The target is the ribonuclease P protein component from Adlercreutzia, or possibly one domain of it.

Target sequence: METIKSNAEISKIFKEGKKSSNKYITVIIFPKNLEELSLNADFEHGLNGRVAFIAGRKNGNACWRNRAKRRLRELTKQFNGPWSGYDVLLVAKHSLTEANYSKVSSTIKNTLQELGLVEPGAE

Starting nanobody, numbered sequentially along the chain: QVQLQESGGGLVQAGGSLRLSCAASGSSFSFRPLTWYRQAPGKQREWVATMFIFDFIQYASSVEGRFTLSRDNAKNTVYLQMNSLKPEDTAVYYCNLLRFNGEYWGQGTQVTVSS

This is the structural model for those sequences.
């Protein structure tokens, strides 16, 4: 699973990305820069989606942060992320780890559908 | 599966305009960026423009300001309006979804710009 490593890139996505939130997470989506990719020999590889899992210290301790990021990774796999052509931030809220996976999964599915990241009728 | 059909190509004089269409049918393409490419004889296929979700749009610098993407969601169709056409825009134009389930290329639509 490819991840966004640069703090500068993450900050740009926070500022300019399209956001959708629920009680468990905020999802922020931003398109990759295709012209920069088209100027490089590695256009095909550069189209791969990337994710960043964000669990802030204000929302929990290191144990909670590790659990939150693990759950975000599982949800990303379940919903066929990373999503080609996009950089996506998944920002955990404290409640992400407090509900059972089934409740979290169904709520997050609805949020991803609103963003167009899950096809209608997908299970 | 999604099926894409290009149309709207033709022969036009330099400085003229054409409007290409990419009509989608079959399953959803909602999250896949819809992308126009072109290929001139003896050249590699090159990226032209992409429609992302939420109307994020990007253009290759060679066409920016002259080409415009738009869409009609009711018809499930994306349009490429090409203005101020140049002989170097002569190519077969293809539409495709960004990296979904392999690469299936249609016949494309020929655009020929005479000087």
């Amino acid at each position: 699973m490819e991840t966004i490593k640069s703090n500068a890139e993450i900050s740009k996505i926070f500022k300019e990305g399209k956001k959708s939130s629920n009680k468990y997470i905020t999802v922020i989506i931003f398109p990759k820069n295709l012209e920069e990719l088209s100027l490089n020999a590695d256009f095909e590889h550069g189209l791969n989606g990337r994710v960043a899992f964000i669990a802030g210290r204000k929302n929990g301790n290191a144990c909670w942060r590790n659990r939150a990021k693990r759950r975000l990774r599982e949800l990303t796999k379940q919903f066929n992320g990373p999503w080609s052509g996009y950089d996506v931030l998944l920002v955990a809220k404290h409640s992400l780890t407090e509900a059972n996976y089934s409740k979290v999964s169904s709520t997050i599915k609805n949020t991803l559908q609103e963003l167009g990241l899950v096809e209608p009728g997908a299970e | 599966q999604v099926q894409l059909q290009e149309s709207g190509g033709g022969l036009v004089q330099a400085g003229g305009s054409l409007r290409l269409s990419c009509a989608a049918s079959g399953s959803s393409f909602s999250f896949r960026p819809l992308t126009w490419y072109r290929q001139a004889p003896g050249k590699q296929r090159e990226w032209v423009a992409t429609m992302f979700i939420f109307d994020f749009i990007q253009y290759a610098s060679s066409v920016e300001g002259r080409f415009t993407l738009s869409r009609d969601n009711a018809k499930n169709t994306v349009y490429l309006q090409m203005n101020s056409l140049k002989p170097e825009d002569t190519a077969v134009y293809y539409c495709n979804l960004l990296r979904f389930n392999g690469e299936y290329w249609g016949q494309g639509t020929q655009v020929t710009v005479s000087s």

All structures and effects described here come from computation, and none has been measured in an experiment.

What does p.Ser28Asp/p.Pro33Glu do in the nanobody's CDR1? Predicted affinity stays about the same. Ser28 grazed the target's Glu119, while Asp28 makes no lasting contact. Pro33 rested against the target's Tyr86, while Glu33 only brushes Ser84, Gly85 and Tyr86. Elsewhere, binder Arg32 and Phe56 gain contacts and Leu98 leaves the target's Leu47, so gains and losses may cancel. The starting design remains the incumbent, the best so far.

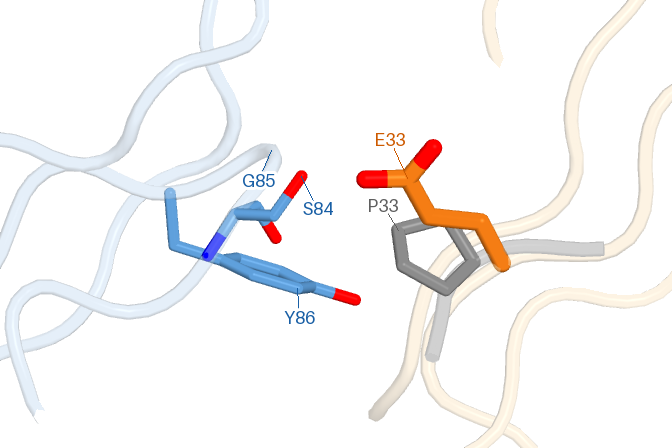
The p.Pro33Glu site with target Ser84, Gly85 and Tyr86, showing the old side chain in gray, the new one in orange and target residues in blue. Here and below, any dashes link polar atoms that lie close in one sampled model; the text goes by what most predictions agree on, which may be fewer bonds.

What happens with p.Pro33Thr alone? The modelled interaction gets stronger, and this design becomes the incumbent. Thr33 touches the target's Tyr86 more lightly than proline did, but the nanobody settles into a different position. Binder Tyr37 meets target Phe43, Leu98 trades target Leu47 for Ser84, and Arg99 forms a salt bridge with target Glu119. The benefit probably comes from this repositioning.

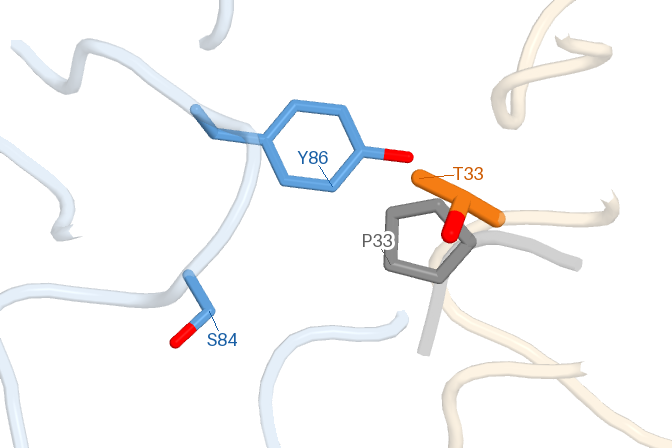
The p.Pro33Thr site with target Ser84 and Tyr86.

How does p.Phe56Leu/p.Leu98Ala fare? It is a poorer predicted binder and is dropped. In CDR2, Phe56 covered the target's Lys18, Phe30 and Pro31, of which leucine keeps only Pro31. In CDR3, Ala98 loses the contact that Leu98 had with target Ser84. Both mutations remove nonpolar surface, and the trial cannot separate their costs.

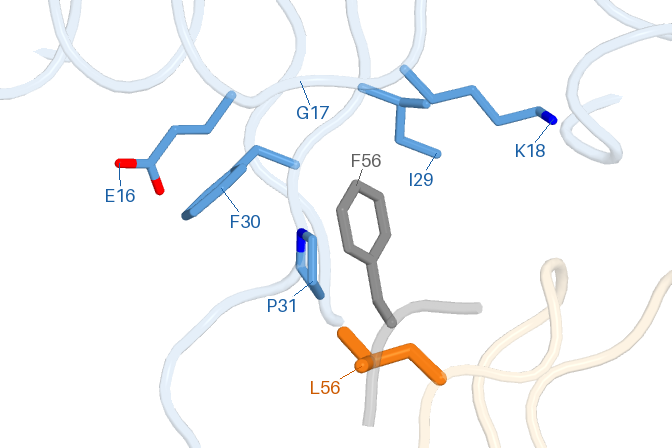
The p.Phe56Leu site with target Lys18, Ile29, Phe30 and Pro31.

What is the effect of p.Phe52Trp in CDR2? Predicted affinity decreases sharply, so Phe52 stays. Its ring sits among the target's Pro31, Leu34 and Tyr86. Tryptophan keeps these neighbors and adds Gly85, while binder Phe31 and Ile53 reach target Pro120 and Gly116, respectively. The added contacts do not explain the decline, though the larger ring may fit this space poorly.

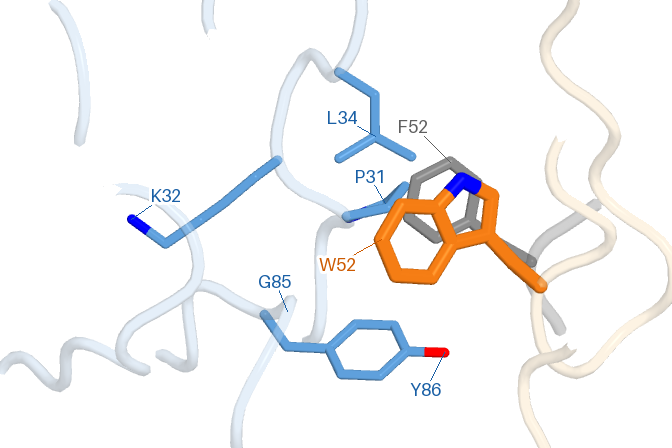
The p.Phe52Trp site with target Pro31, Leu34, Gly85 and Tyr86.

What about p.Phe100Tyr in CDR3? The calculation shows no clear preference, and the incumbent stands. Phe100 lay along the target's Gly116, Leu117 and Glu119, in a loop near the end of the chain. Tyrosine retains only Glu119, which suggests that the other contacts contribute little.

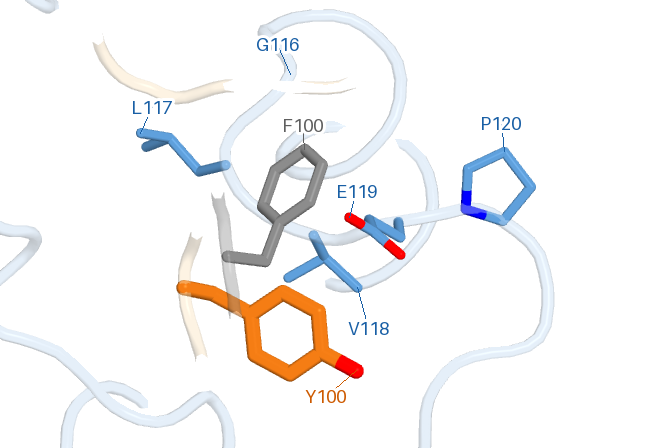
The p.Phe100Tyr site with target Gly116, Leu117 and Glu119.

How does the design respond to p.Phe52Tyr? The modelled interaction gets much weaker, and the mutation is discarded. Tyrosine preserves the contacts with target Pro31, Leu34 and Tyr86 and adds a hydrogen bond to the backbone of Lys32. Binder Ile53 also reaches target Gly116. As with tryptophan, more contact gives no benefit. One possible reason is that a snug, largely nonpolar site has little room for the added hydroxyl.

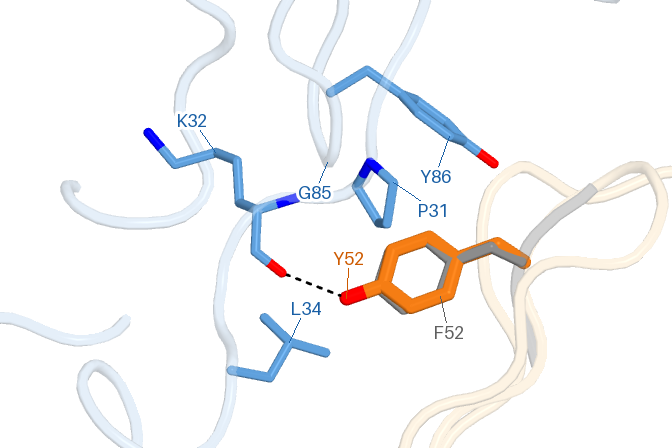
The p.Phe52Tyr site with target Pro31, Lys32, Leu34 and Tyr86.

What follows from p.Phe56Lys? Predicted affinity decreases, and the incumbent is unchanged. Where phenylalanine spread over the target's Lys18, Phe30 and Pro31, lysine merely skims Pro31. New contacts from binder Phe31 and Ile53 do not make up the difference. A flexible chain probably covers these strand residues less well than a flat ring, and its positive charge may be unwelcome near target Lys18.

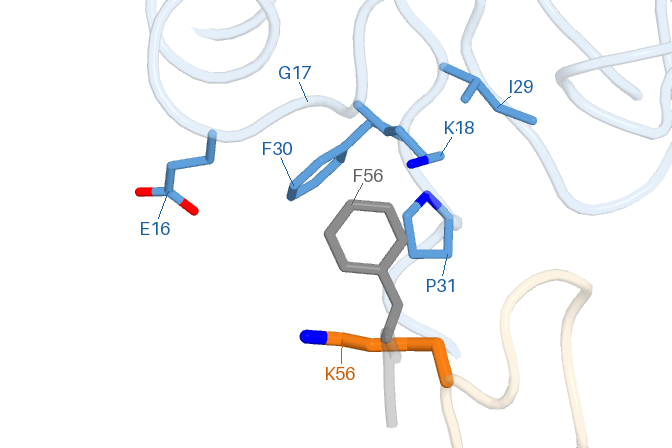
The p.Phe56Lys site with target Lys18, Phe30 and Pro31.

Where does p.Phe54Pro in CDR2 lead? It is disfavored by the calculation and is not kept. Phe54 reached the target's Lys18, Ile29 and Leu115, whereas proline touches only Lys18. The shorter residue gives up the hydrophobic partners, and its constrained backbone may also disturb the loop.

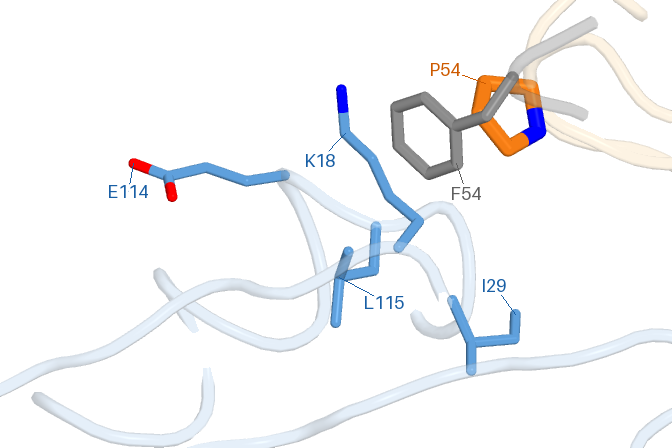
The p.Phe54Pro site with target Lys18, Ile29 and Leu115.

What does p.Phe52Gly do? It yields a poorer predicted binder and is set aside. Without a side chain, position 52 loses the target's Pro31 and Leu34 and keeps only a faint touch on Tyr86. The penalty is smaller than with tryptophan or tyrosine, suggesting that an ill-fitting ring costs more here than an empty space.

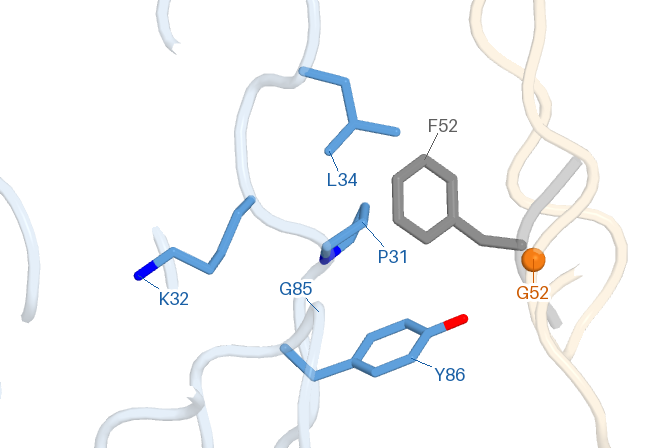
The p.Phe52Gly site with target Pro31, Leu34 and Tyr86.

How does p.Thr50Glu in CDR2 turn out? It is strongly disfavored by the calculation, so Thr50 stays. Threonine sat against the target's Leu34. With glutamate, the complex cannot be modelled reliably, so no new contacts can be described. A longer, negatively charged side chain plausibly clashes with a hydrophobic spot that also lies next to target Glu35.

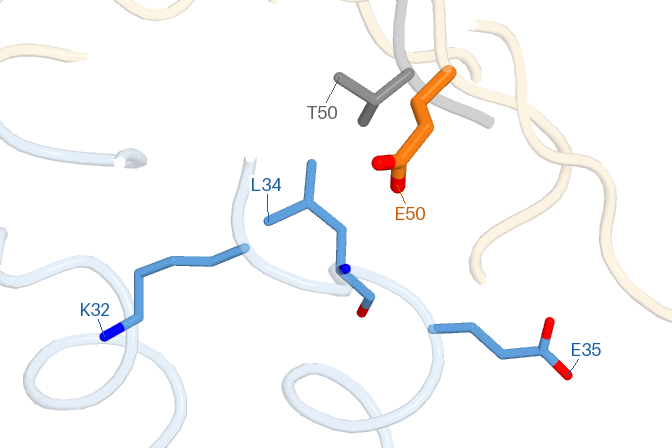
The p.Thr50Glu site with target Lys32, Leu34 and Glu35.

What comes of p.Gln58His, also in CDR2? Predicted affinity decreases steeply, and the incumbent holds. Gln58 hydrogen-bonded to the backbone of the target's Lys32 and Leu34. Histidine loses these bonds and leans on Pro31 instead, while binder Phe54 slips off target Ile29. Glutamine's flexible arm and amide, which can both donate and accept hydrogen bonds, seem to match this backbone in a way the rigid ring cannot.

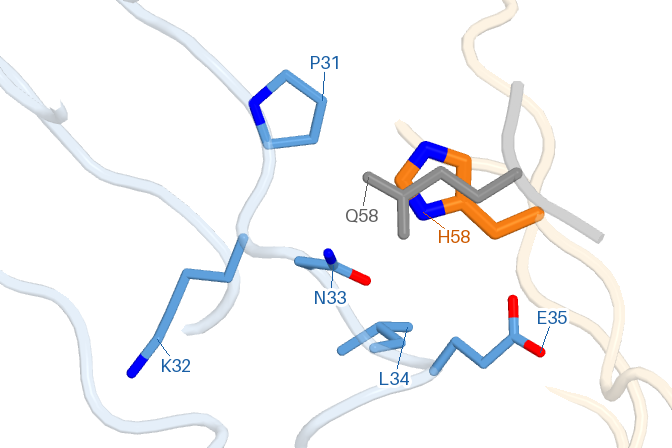
The p.Gln58His site with target Pro31, Lys32 and Leu34.

What is the result of p.Phe56Trp? The design is a better predicted binder and becomes the incumbent. Tryptophan keeps phenylalanine's contacts with the target's Lys18, Phe30 and Pro31 and extends to Ile29, which binder Phe54 gives up. Taken with the leucine and lysine trials, this suggests that the patch rewards a broad aromatic face.

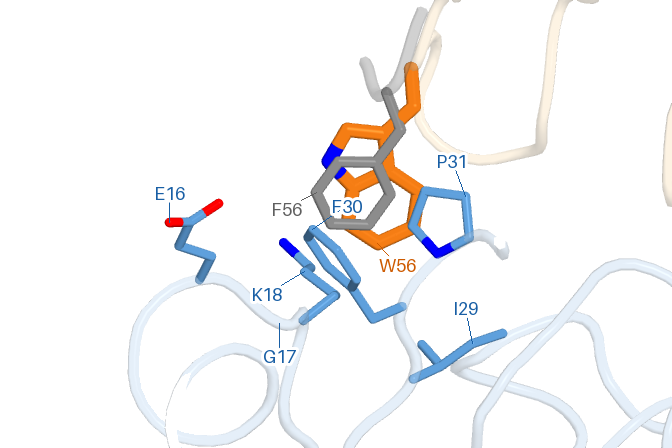
The p.Phe56Trp site with target Lys18, Ile29, Phe30 and Pro31.

What does p.Phe100Tyr do now that Trp56 is present? The modelled interaction is again essentially unchanged, and Phe100 is retained. Phenylalanine here contacts the target's Gly116, Leu117, Val118 and Glu119, and tyrosine keeps all but Gly116. This position appears to accommodate a hydroxyl without profiting from it.

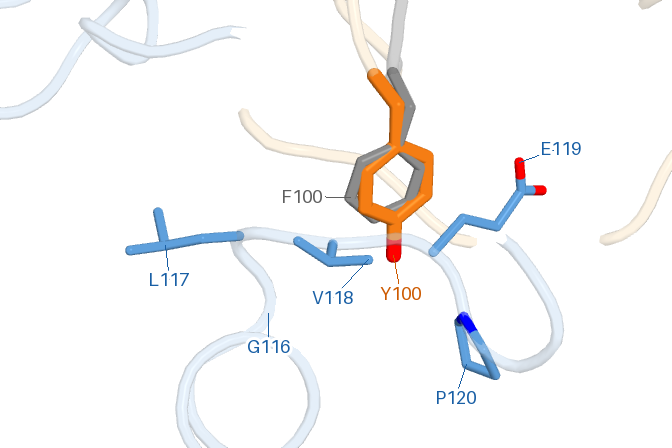
The p.Phe100Tyr site with target Gly116, Leu117, Val118 and Glu119.

How does p.Phe54His compare with the incumbent? Predicted affinity is about level, so the mutation is not adopted. Like phenylalanine, histidine lies against the target's Lys18 and Leu115, and it adds a hydrogen bond to the Leu115 backbone. Binder Phe100 also meets target Tyr86. Given the proline result, a flat ring that reaches Leu115 seems to matter more than whether that ring is polar.

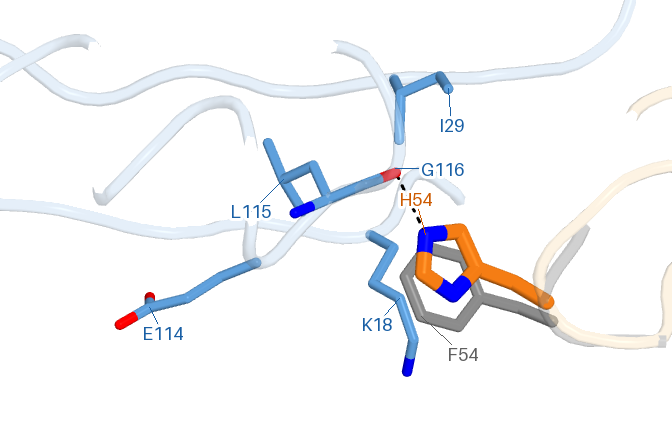
The p.Phe54His site with target Lys18 and Leu115.

What happens with p.Arg32Ala/p.Gly102Arg? Predicted affinity increases, and both mutations enter the incumbent. In CDR1, alanine gives up Arg32's contacts with the target's Trp83 and Tyr86, including a backbone hydrogen bond to Tyr86. In CDR3, where Gly102 had no stable partner, arginine forms a salt bridge with target Glu119, while binder Arg99 loses its own.

Binder Phe31 also gains target Leu115, Trp56 gains Gly17, and Asn101 bonds to the Asn80 backbone, while Phe100 leaves Leu117. The gain may reflect this wider rearrangement, and neither mutation can be credited alone.

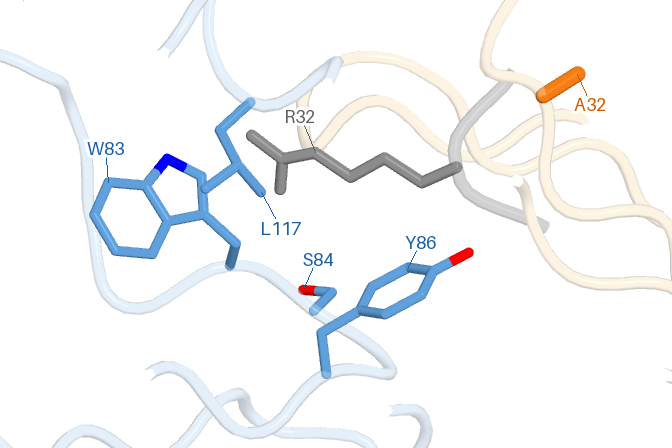
The p.Arg32Ala site with target Trp83, Ser84 and Tyr86.

What about p.Tyr59Pro in CDR2? The calculation rates it much like the incumbent, which stays. Both residues make only marginal contact with the target's Glu35, so this side chain probably contributes little. The salt bridge between binder Arg45 and target Glu44 disappears without an evident cost.

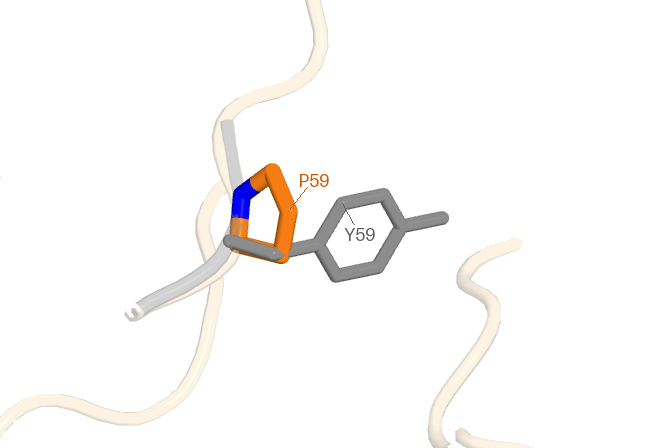
The p.Tyr59Pro site, with no target residue near enough to be drawn.

How does p.Phe52Tyr/p.Arg102Gly fare? It is a far poorer predicted binder and is discarded. Tyr52 again keeps the target's Pro31, Leu34 and Tyr86 and bonds to the Lys32 backbone, while Gly102 forfeits the salt bridge with target Glu119. Binder Phe31 moves from target Leu115 to Pro120, Arg45 loses Glu44, and Trp47 loses Phe43. Tyr52 alone caused a large predicted decline earlier and could account for this one, leaving the value of Arg102 unresolved.

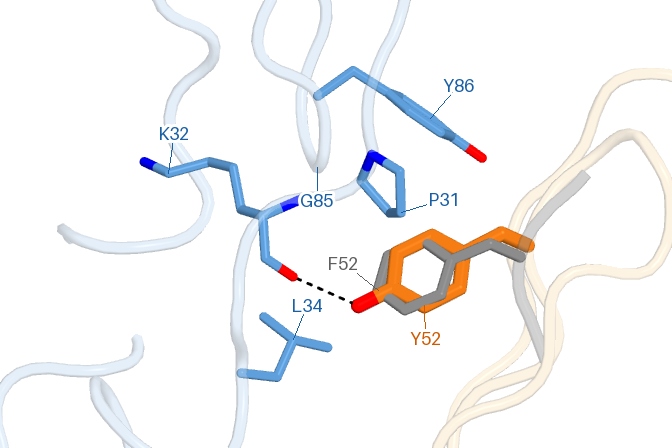
The p.Phe52Tyr site with target Pro31, Lys32, Leu34 and Tyr86.

What does p.Phe52His do? The modelled interaction gets weaker, and Phe52 remains. Histidine touches the same target residues, Pro31, Leu34 and Tyr86, and binder Gln58 gains side contact with Leu34, so the contacts alone do not explain the loss. Across the substitutions here, the likeliest reading is that the site needs both phenylalanine's size and its nonpolar character.

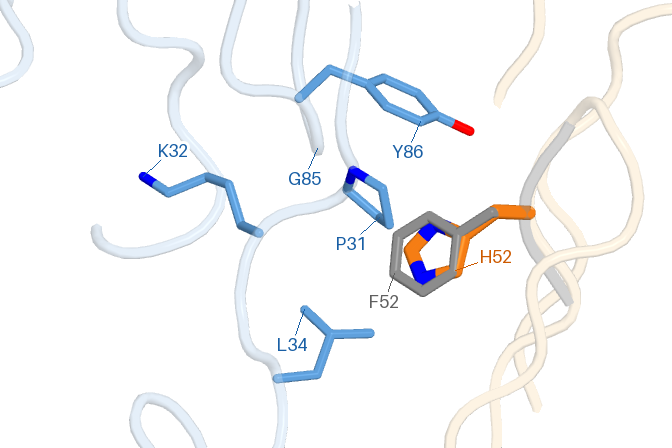
The p.Phe52His site with target Pro31, Leu34 and Tyr86.

What is the effect of p.Ile53Val in CDR2? Predicted affinity hardly moves, and Ile53 is kept. The shorter valine loses the target's Ile29 but still rests against Tyr86 and preserves the backbone hydrogen bond to it. The Tyr86 interaction therefore seems the more important part of this residue's role.

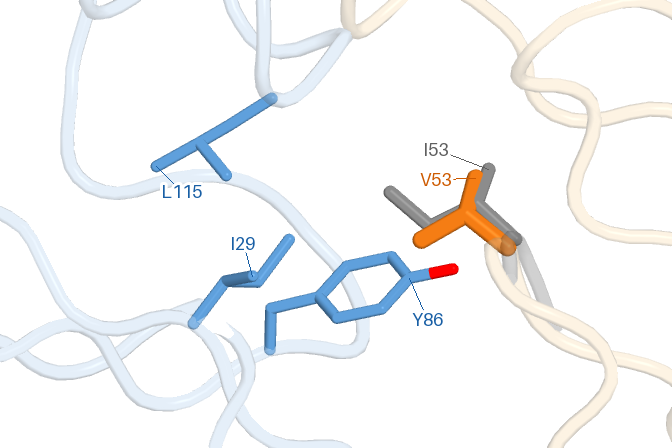
The p.Ile53Val site with target Ile29, Tyr86 and Leu115.

Which design comes out best overall? It is the one carrying p.Arg32Ala/p.Pro33Thr/p.Phe56Trp/p.Gly102Arg, a far better predicted binder than the starting nanobody, with a confidently modelled interface.

Final sequence: QVQLQESGGGLVQAGGSLRLSCAASGSSFSFATLTWYRQAPGKQREWVATMFIFDWIQYASSVEGRFTLSRDNAKNTVYLQMNSLKPEDTAVYYCNLLRFNREYWGQGTQVTVSS

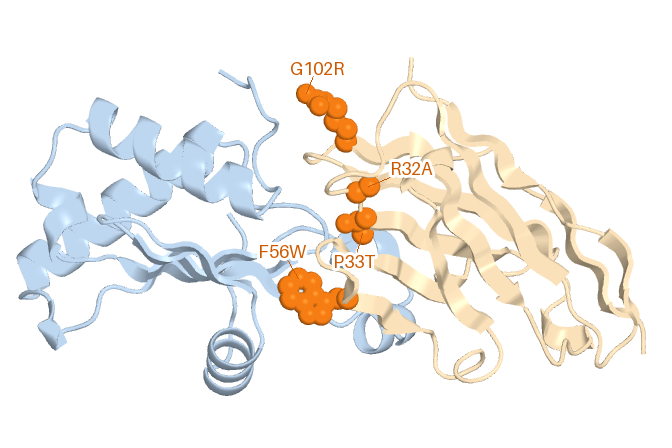
The whole final complex, with the target in pale blue, the binder in pale orange and the side chains that differ from the start as orange spheres.

What does this target want from a binder? The predictions favor a closely fitted CDR2. That means phenylalanine at position 52 among the target's Pro31, Leu34 and Tyr86, and tryptophan at 56 across target Gly17, Lys18 and Ile29 through Pro31. They also favor a small uncharged residue such as Thr50 against target Leu34, and Gln58 bonding to the backbone of target Lys32 and Leu34. Binder position 54 accepts phenylalanine or histidine, and 53 accepts isoleucine or valine.

Around this core, the calculation favors binder Thr33, which hydrogen-bonds to target Tyr86 in the final model, and the pairing of Ala32 with Arg102, the latter facing target Glu119. Framework Trp47 and Ser61 meet the target's helical surface around Glu35, and Asn101 bonds to its Asn80 to Ser84 loop, though these binder positions were not varied. Binder positions 59 and 100 tolerate the substitutions tried.

The predictions argue against enlarging or removing the ring at binder position 52 or making it polar, and against glutamate at 50, proline at 54, lysine at 56 and histidine at 58. They also caution against counting on an extra contact or hydrogen bond, since the designs with tryptophan or tyrosine at 52 gain these and still lose much of their predicted affinity.